The target was a bacterial acylphosphatase.

Target sequence: MREPIRRRYFAKGSVQGVGYRIFALRAAEMLSVKGWVRNLPDGRTVEVVGEADNHTLRAFEGQLRVGPDGALVQILERVDPDEDELLSGFEIRP

Starting binder sequence: MSRFNRATHFSGDGDVAVVLMEKNGKPIVVIQAEGVEALIFSDPELAERAARLAERLARSEKAKAVLEEIERRGLSPEEALERLEEALR

The predicted pose of the binder on its target:
């Protein structure tokens, strides 16, 4: 068993107003990823935090790169997470 | 293409993950590994070919090195798929 790790992503493109956050929530539920997703104020970025083993996060990233129908995900940027808050499920945040 | 209607993923002890999904009614295959740009196959014929390799890719210890080669050489999607097919034979 691998220890869970945490990754932080910025999905950039035509990703707001197209169901991206619900898509991420459903993917996380399917894969049992803990974390959260929110729209950023710039109108073109969605921030996602995911916590799971490395193999599971690779699958999660693959879905995030594709996005739902109607989305255009031009970039999925991975950055270091900047918080150690305890995560118990996956949620959409304001 | 029933295996694309719901997101299906393959991952194992190898360094590569493969995701099969559907977008806008068309099959898509994503092949990715740490430190390598993802390969995305959205042409239906290429996506079907890539899907047939998915389990072998996810379990192959040499697939990541092939993905690195593909990126370095700038291969077209069809050339990339041919190289993967060759490496997994």
């Amino acid at each position: 068993m691998r220890e869970p790790i945490r990754r932080r992503y910025f999905a950039k493109g035509s990703v707001q107003g197209v169901g991206y956050r619900i898509f991420a929530l459903r993917a996380a539920e399917m894969l049992s990823v803990k974390g959260w997703v929110r729209n950023l104020p710039d109108g073109r970025t969605v921030e996602v935090v995911g916590e799971a083993d490395n193999h599971t996060l690779r699958a999660f990233e693959g879905q995030l790169r594709v996005g739902p129908d109607g989305a255009l995900v031009q970039i999925l940027e991975r950055v270091d997470p900047d918080e150690d808050e305890l995560l118990s499920g996956f949620e959409i945040r304001p | 293409m029933s295996r694309f209607n719901r997101a299906t993923h393959f991952s194992g002890d190898g360094d590569v993950a493969v995701v099969l999904m559907e977008k806008n009614g068309k099959p898509i295959v994503v092949i990715q590994a740490e430190g390598v740009e993802a390969l995305i196959f959205s042409d239906p014929e290429l996506a079907e070919r890539a899907a047939r390799l998915a389990e072998r890719l996810a379990r192959s210890e040499k697939a990541k090195a092939v993905l690195e080669e593909i990126e370095r050489r700038g291969l077209s999607p069809e050339e990339a798929l041919e190289r993967l097919e060759e490496a997994l034979r």

All structures and effects on binding described here were predicted by computation, and none was measured in an experiment.

## Variant 1: Ala38Tyr

The starting binder served as the reference, the design against which variants were compared. Its loop residue Ala38, which rested against the target's Arg65, was swapped for tyrosine. The variant ranked far lower. No reliable bound structure emerged, and a likely reason was that the aromatic ring needed more room than the space beside Arg65 offered.

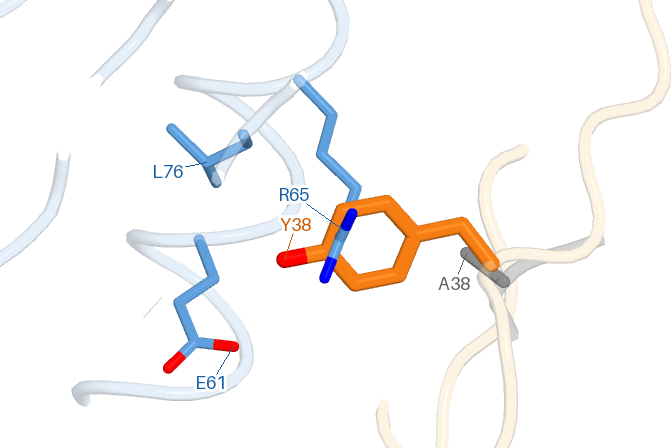
Ala38Tyr overlaid on the reference pose near target Glu61, Arg65 and Leu76, with the old side chain in gray, the new one in orange and target residues in blue. Throughout, dashed lines are the polar contacts of just the one model drawn; the discussion ignores those that don't recur across predictions.

## Variant 2: Asp13Leu and Gln32Tyr

The binder's Asp13 lay in a loop with no lasting target contact, while Gln32, on its third strand, hydrogen-bonded to the backbone of target Arg58 and touched Glu61. Swapping them for leucine and tyrosine gave a lower-ranking variant. Its placement on the target was uncertain. A rigid ring may have fitted poorly where the flexible amide had been, but the loss of the loop's charge could also have contributed.

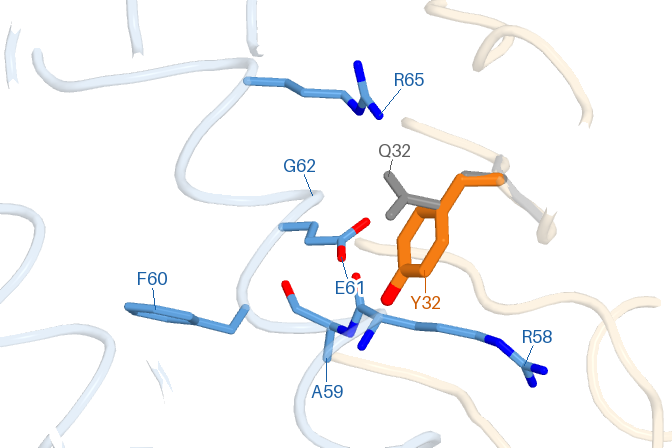
Gln32Tyr overlaid on the reference pose, beside target Arg58, Glu61, Gly62 and Arg65.

## Variant 3: Lys23Gln

From the binder's second strand, Lys23 hydrogen-bonded to the backbone of target Val66 and Ala71 and lay along Val66 and Asp69. With glutamine in its place, the design ranked far lower. The prediction no longer settled on a binding mode. Lysine's long chain and charged tip suit the carbonyl oxygens exposed where a helix ends, and the shorter, neutral glutamine probably could not engage them as well.

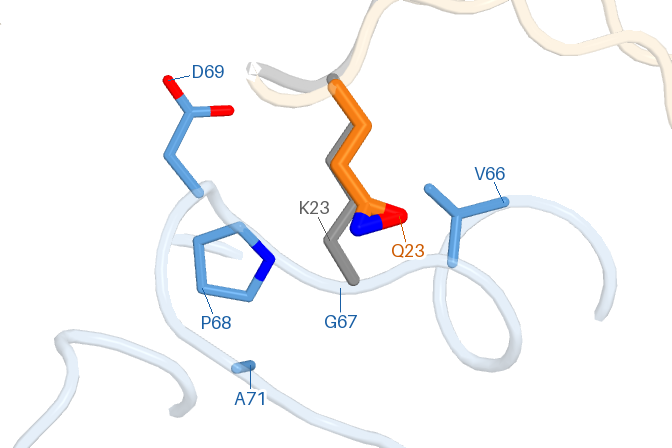
Lys23Gln overlaid on the reference pose, with target Val66, Asp69 and Ala71.

## Variant 4: Glu34Lys

This swap reversed the charge of the binder's loop residue Glu34, which formed a salt bridge with target Arg78. The result ranked far below the reference. No dependable complex was modelled, consistent with an attraction having turned into repulsion between lysine and the nearby target arginines.

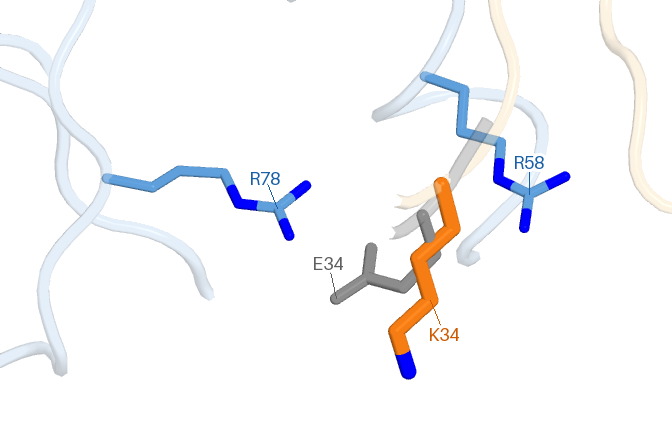
Glu34Lys with target Arg58 and Arg78.

## Variant 5: His9Asn

His9, on the binder's first strand, touched target Leu31 and Ala59. Asparagine in this position ranked about level with the reference, which was retained. Asn9 still met Ala59 but no longer reached Leu31, suggesting that the Leu31 contact was dispensable and that a smaller polar residue could serve.

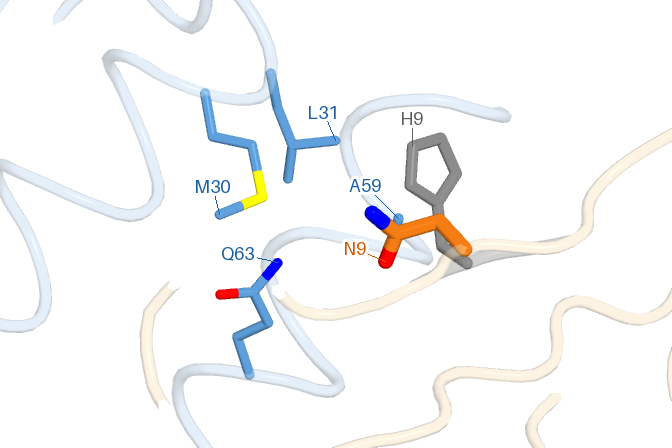
His9Asn among target Met30, Leu31, Ala59 and Gln63.

## Variant 6: Ala7Glu

The binder's loop residue Ala7, nestled against target Met30 and Gln63, became glutamate. This variant ranked far lower. It could not be placed with confidence, plausibly because a longer, charged side chain would have to shed water to sit against methionine, with little in return.

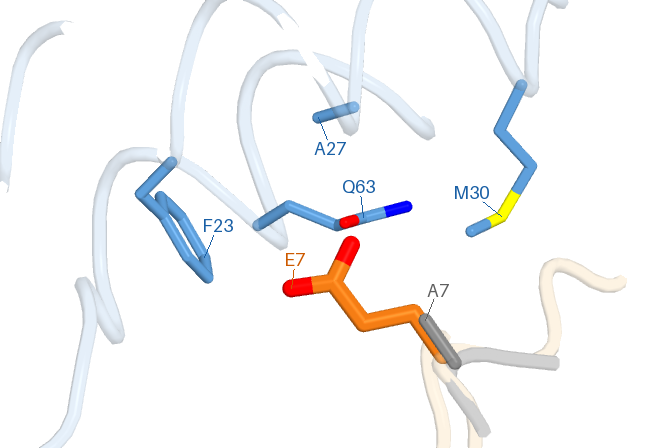
Ala7Glu overlaid on the reference pose, near target Phe23, Met30 and Gln63.

## Variant 7: Gly14Ser

Serine replaced Gly14, a binder loop residue that only grazed target His55. The ranking was essentially unchanged, and the reference stood. Ser14 was just as distant an acquaintance of His55, so the added hydroxyl apparently found nothing useful to do at this edge of the interface.

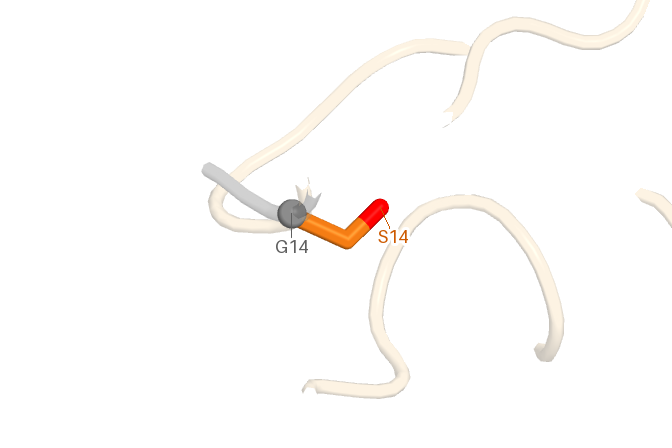
Gly14Ser, with no target residue near enough to be drawn.

## Variant 8: His9Leu

The binder's His9, in contact with target Leu31 and Ala59, was next swapped for leucine. The variant ranked far lower. No trustworthy bound arrangement was found, although both neighbors were nonpolar and might have seemed to invite leucine. Since asparagine had been tolerated, the position may have needed polarity or a flat side-chain end, but the contacts alone did not explain the result.

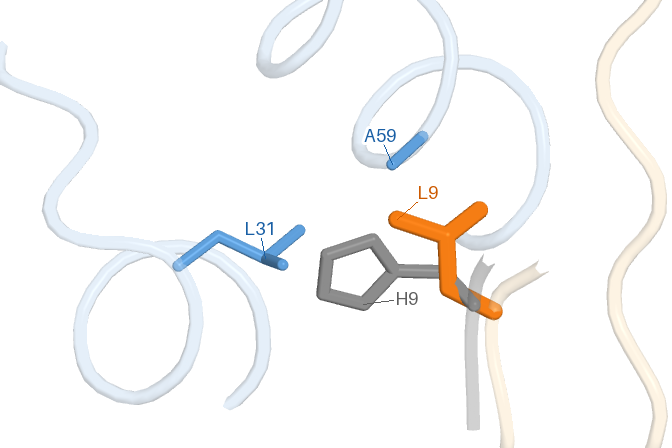
His9Leu beside target Leu31 and Ala59.

## Variant 9: Val19Ala and Gln32Glu

Val19, on the binder's second strand, sat against target Ala59 and was shortened to alanine. Gln32, which bonded to the backbone of target Arg58 and touched Glu61, became glutamate. Together the swaps ranked far lower. The mode of binding was unresolved. Alanine could have left a gap, while glutamate could not donate a hydrogen bond and brought negative charge near Glu61; either or both may have been responsible.

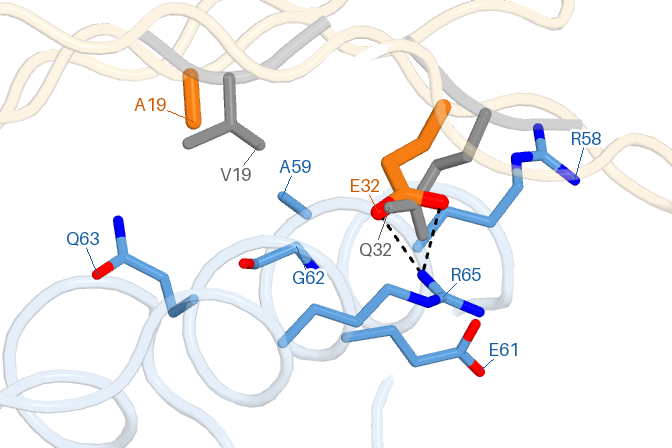
Val19Ala and Gln32Glu along the target helix bearing Arg58, Ala59, Glu61 and Gly62.

## Variant 10: Ala7Pro and Gly14Tyr

Proline replaced the binder's Ala7, which touched target Met30 and Gln63, and tyrosine replaced Gly14, at the fringe of target His55. The variant ranked higher and became the reference, carrying both swaps forward.

Pro7 kept the alanine's partners, while Tyr14 made no persistent target contact. Elsewhere, binder Gln32 gained a hydrogen bond to target Arg65, and binder His9 lost touch with target Leu31. Proline may have stiffened its loop while presenting a compact nonpolar surface, and replacing glycine may also have restrained the backbone. Neither swap was tested alone, so the gain belonged to the pair.

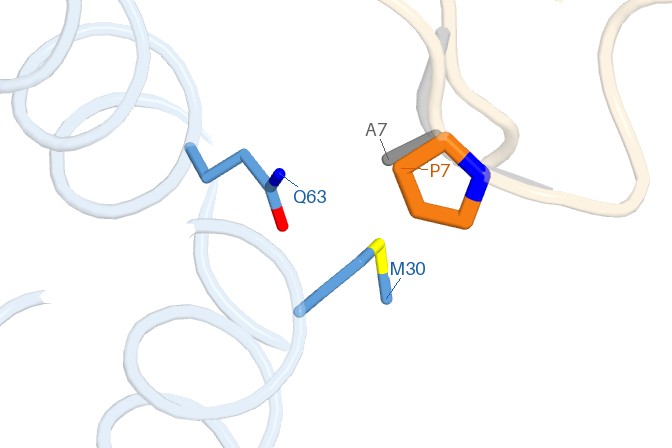
Ala7Pro against target Met30 and Gln63.

## Variant 11: Ala17Asp

On the binder's second strand, Ala17 leaned against target Arg58. Swapping it for aspartate produced a higher-ranking design, which took over as the reference. Asp17 stayed against Arg58, formed a salt bridge with it, and both touched and hydrogen-bonded to target His55. The short acidic side chain seemed well matched to these residues, which lay a turn apart on the same helix.

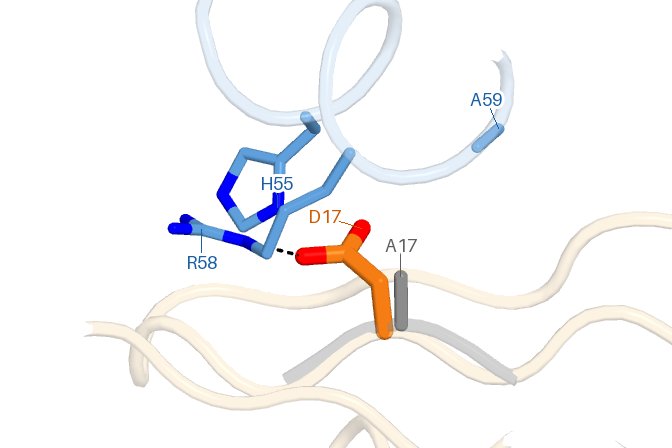
Ala17Asp with target His55, Arg58 and Ala59.

## Variant 12: Glu34Val

In the new reference, the binder's Glu34 made salt bridges with target Arg58 and Arg78. A valine at this position ranked lower. Val34 hardly reached Arg58, and target His55 lost its contact with binder Ser11 and its hydrogen bonds to Gly12 and Asp17. Removing the charge thus appeared to cost the ionic pairing and to loosen a neighboring part of the interface.

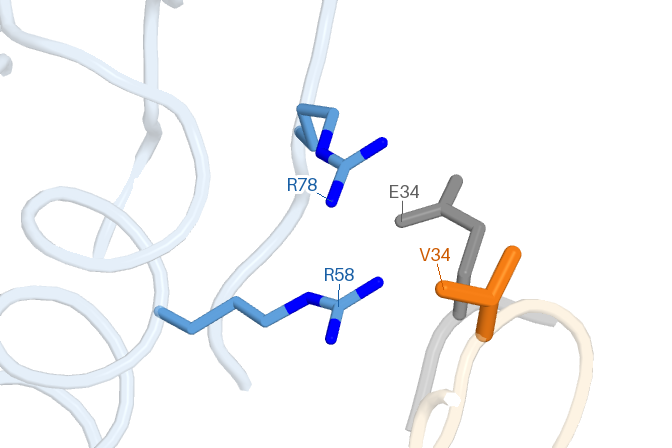
Glu34Val near target Arg58 and Arg78.

## Variant 13: His9Leu and Val19Gln

The binder's His9, now touching target His55 and Ala59, became leucine, and Val19, also against Ala59, became glutamine. The combination ranked far below the reference.

Both new residues touched Ala59, and Gln19 hydrogen-bonded to its backbone and to target Gln63. Binder Lys23 also gained contact with target Pro68. However, binder Gly12 lost its backbone bond to His55, and Asp17 no longer fitted closely against His55 and Arg58. The new bonds apparently did not compensate. His9Leu had already fared badly alone, so the effect of Gln19 remained unclear.

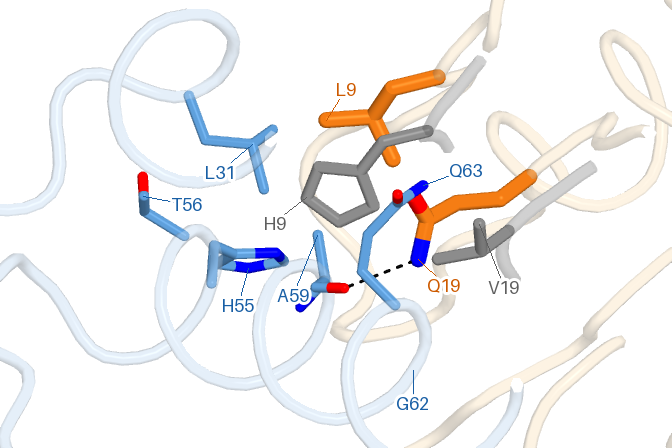
His9Leu and Val19Gln facing target His55, Ala59 and Gln63.

## Variant 14: Gln32Arg

Arginine replaced the binder's Gln32, which in this reference lay against target Arg58 and hydrogen-bonded to the backbone of Arg58 and Gly62. The ranking fell far lower. No convincing bound structure remained. Arginine can donate hydrogen bonds too, but it was probably too long for a spot so close to the helix, and its charge may have been unwelcome beside Arg58.

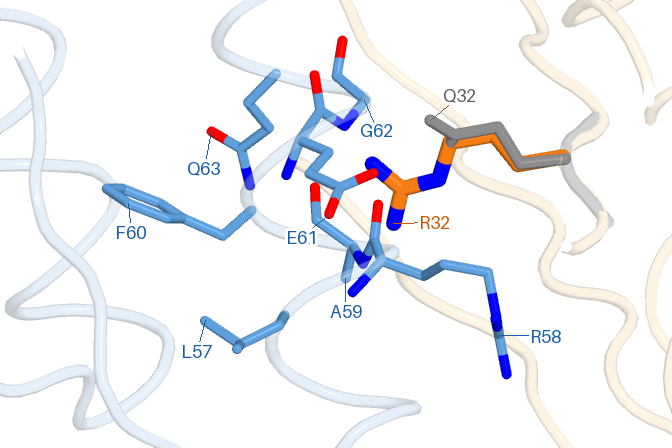
Gln32Arg overlaid on the reference pose, near target Arg58, Glu61 and Gly62.

## Variant 15: Met21Gln and Gln32Ala

Met21, on the binder's second strand, contacted target Phe23, Gln63 and Val66 and was swapped for glutamine. Gln32, with its bonds to the backbone of target Arg58 and Gly62, was trimmed to alanine. This pair ranked far lower.

The binder shifted on the target. Gln21 hydrogen-bonded to Gln63 but left Phe23 and Val66, while Ala32 touched Arg58 and Ala59. Binder His9 moved from target Ala59 to Met30 and Leu31, and binder Asp15 paired with target Arg2. Binder Pro7 and Ser11 parted from target Gln63 and His55, respectively. Losing a hydrophobic anchor, the backbone bonds, or both could have caused the slip.

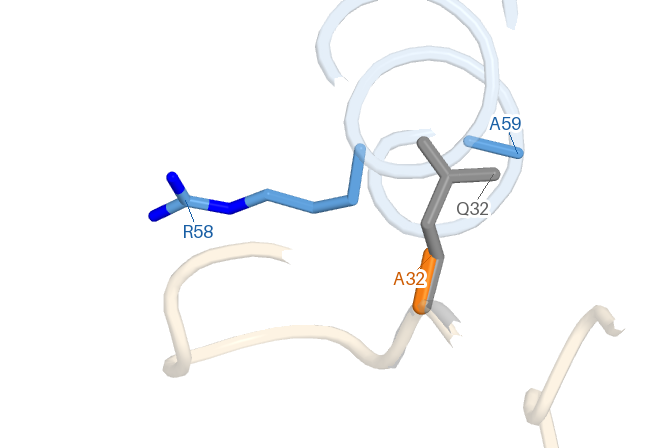
Gln32Ala with target Arg58 and Ala59, the earlier binder overlaid on the new pose.

## Variant 16: Glu34Gly

Here the binder's Glu34, the partner of target Arg58 and Arg78, lost its side chain altogether. The glycine variant ranked lower. Gly34 only brushed Arg58, and although binder Asp15 gained a backbone hydrogen bond to that arginine, binder Gln32 lost its bond to target Gly62. The pattern across swaps pointed to charge: neutral residues ranked lower at position 34, and a positive one far lower.

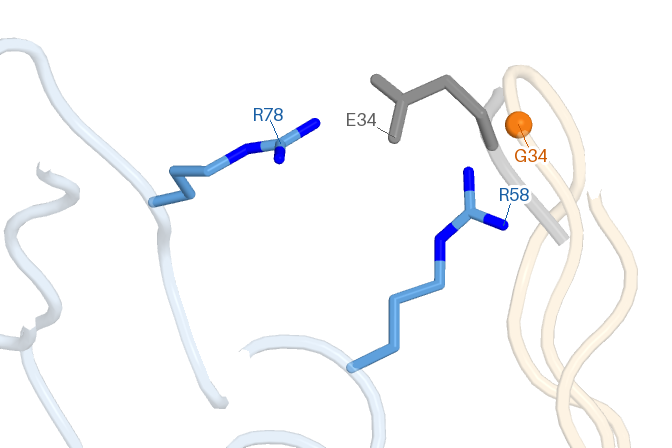
Glu34Gly near target Arg58 and Arg78.

## Variant 17: Ala38Ser

The binder's Ala38, resting against target Arg65, was given a hydroxyl by a swap to serine. The variant ranked higher and was adopted as the reference.

Ser38 hydrogen-bonded to Arg65. Binder Ser11 exchanged simple contact with target His55 for a hydrogen bond, and binder Lys23 and Val30 gained contact with target Pro68 and Gly62, respectively. Binder Gln32 gave up its backbone bonds to Arg58 and Gly62. Serine probably offered arginine a polar partner without the bulk of tyrosine, although the wider adjustments may also have helped.

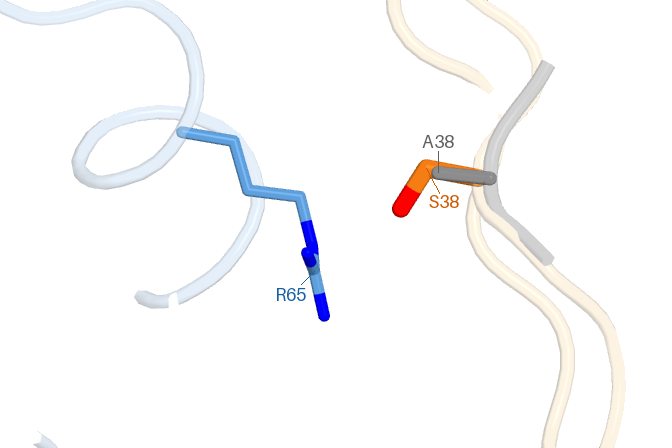
Ala38Ser beside target Arg65.

## Variant 18: Pro7Phe and Asp17Ala

Phenylalanine replaced the binder's Pro7, which touched target Met30 and Gln63. Asp17, hydrogen-bonded to target His55 and salt-bridged to Arg58, reverted to alanine. The variant ranked far lower, leaving the reference in place.

Phe7 touched only Met30, and Ala17 merely rested on Arg58. Binder Ile28 gained contact with target Val66, but the polar links from binder Ser11, Asp15 and Ser38 to target His55, Arg58 and Arg65 disappeared. Undoing the favorable Ala17Asp swap likely accounted for some of the decline; the share due to the large ring could not be separated.

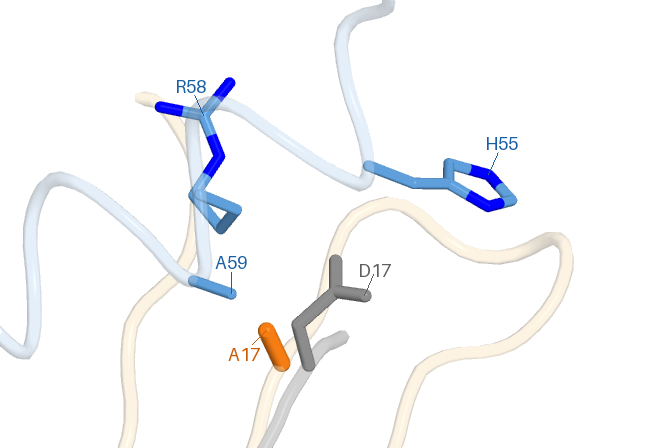
Asp17Ala with target His55, Arg58 and Ala59.

## The resulting design

Variant 17 was the best overall, carrying Ala7Pro, Gly14Tyr, Ala17Asp and Ala38Ser. It ranked far higher than the starting binder, and its interface was predicted with confidence.

Final binder sequence: MSRFNRPTHFSGDYDVDVVLMEKNGKPIVVIQAEGVESLIFSDPELAERAARLAERLARSEKAKAVLEEIERRGLSPEEALERLEEALR

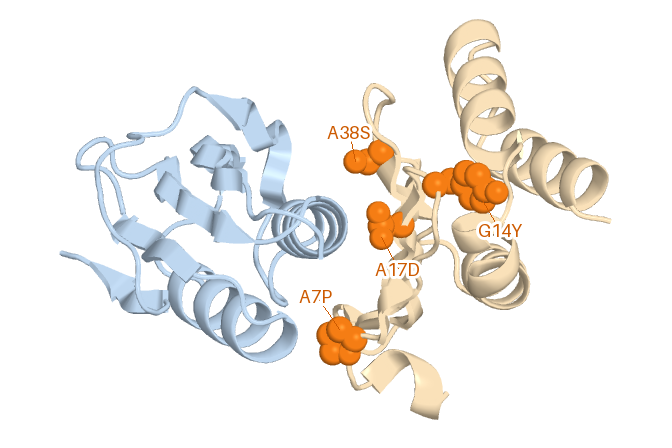
The final complex, with the target in pale blue, the binder in pale orange and side chains that differ from the start as orange spheres.

## What the predictions favored

The modelled interface followed the target helix carrying His55 through Val66. Around His55 and Arg58, the predictions favored acidic and small polar binder residues. Asp17 engaged both, Ser11 and the Gly12 backbone bonded to His55, and Asp15 paired with Arg58. Binder position 34 called for an acid, with Glu34 finally bridging target Arg7 and Arg58. Beside target Arg65, a small hydrogen-bonding residue, Ser38, did best.

The middle of the interface favored a close fit. Binder Val19 met target Ala59, binder Met21 covered target Phe23, Gln63 and Val66, and compact Pro7 met target Met30 and Gln63, although these binder residues were never individually shown to be the best choices. Binder position 9 accepted histidine or asparagine, and every variant that replaced Gln32 ranked lower. At the helix end, position 23 favored lysine for reaching the target backbone, while its neighbor Asn24 held target Asp69.

The predictions argued against positive charge at binder positions 32 and 34, removing the acid at 34, glutamate at 7, leucine at 9, glutamine at 23 and a bulky ring at 38. The single swaps that raised the ranking were small polar additions beside target residues the binder already touched.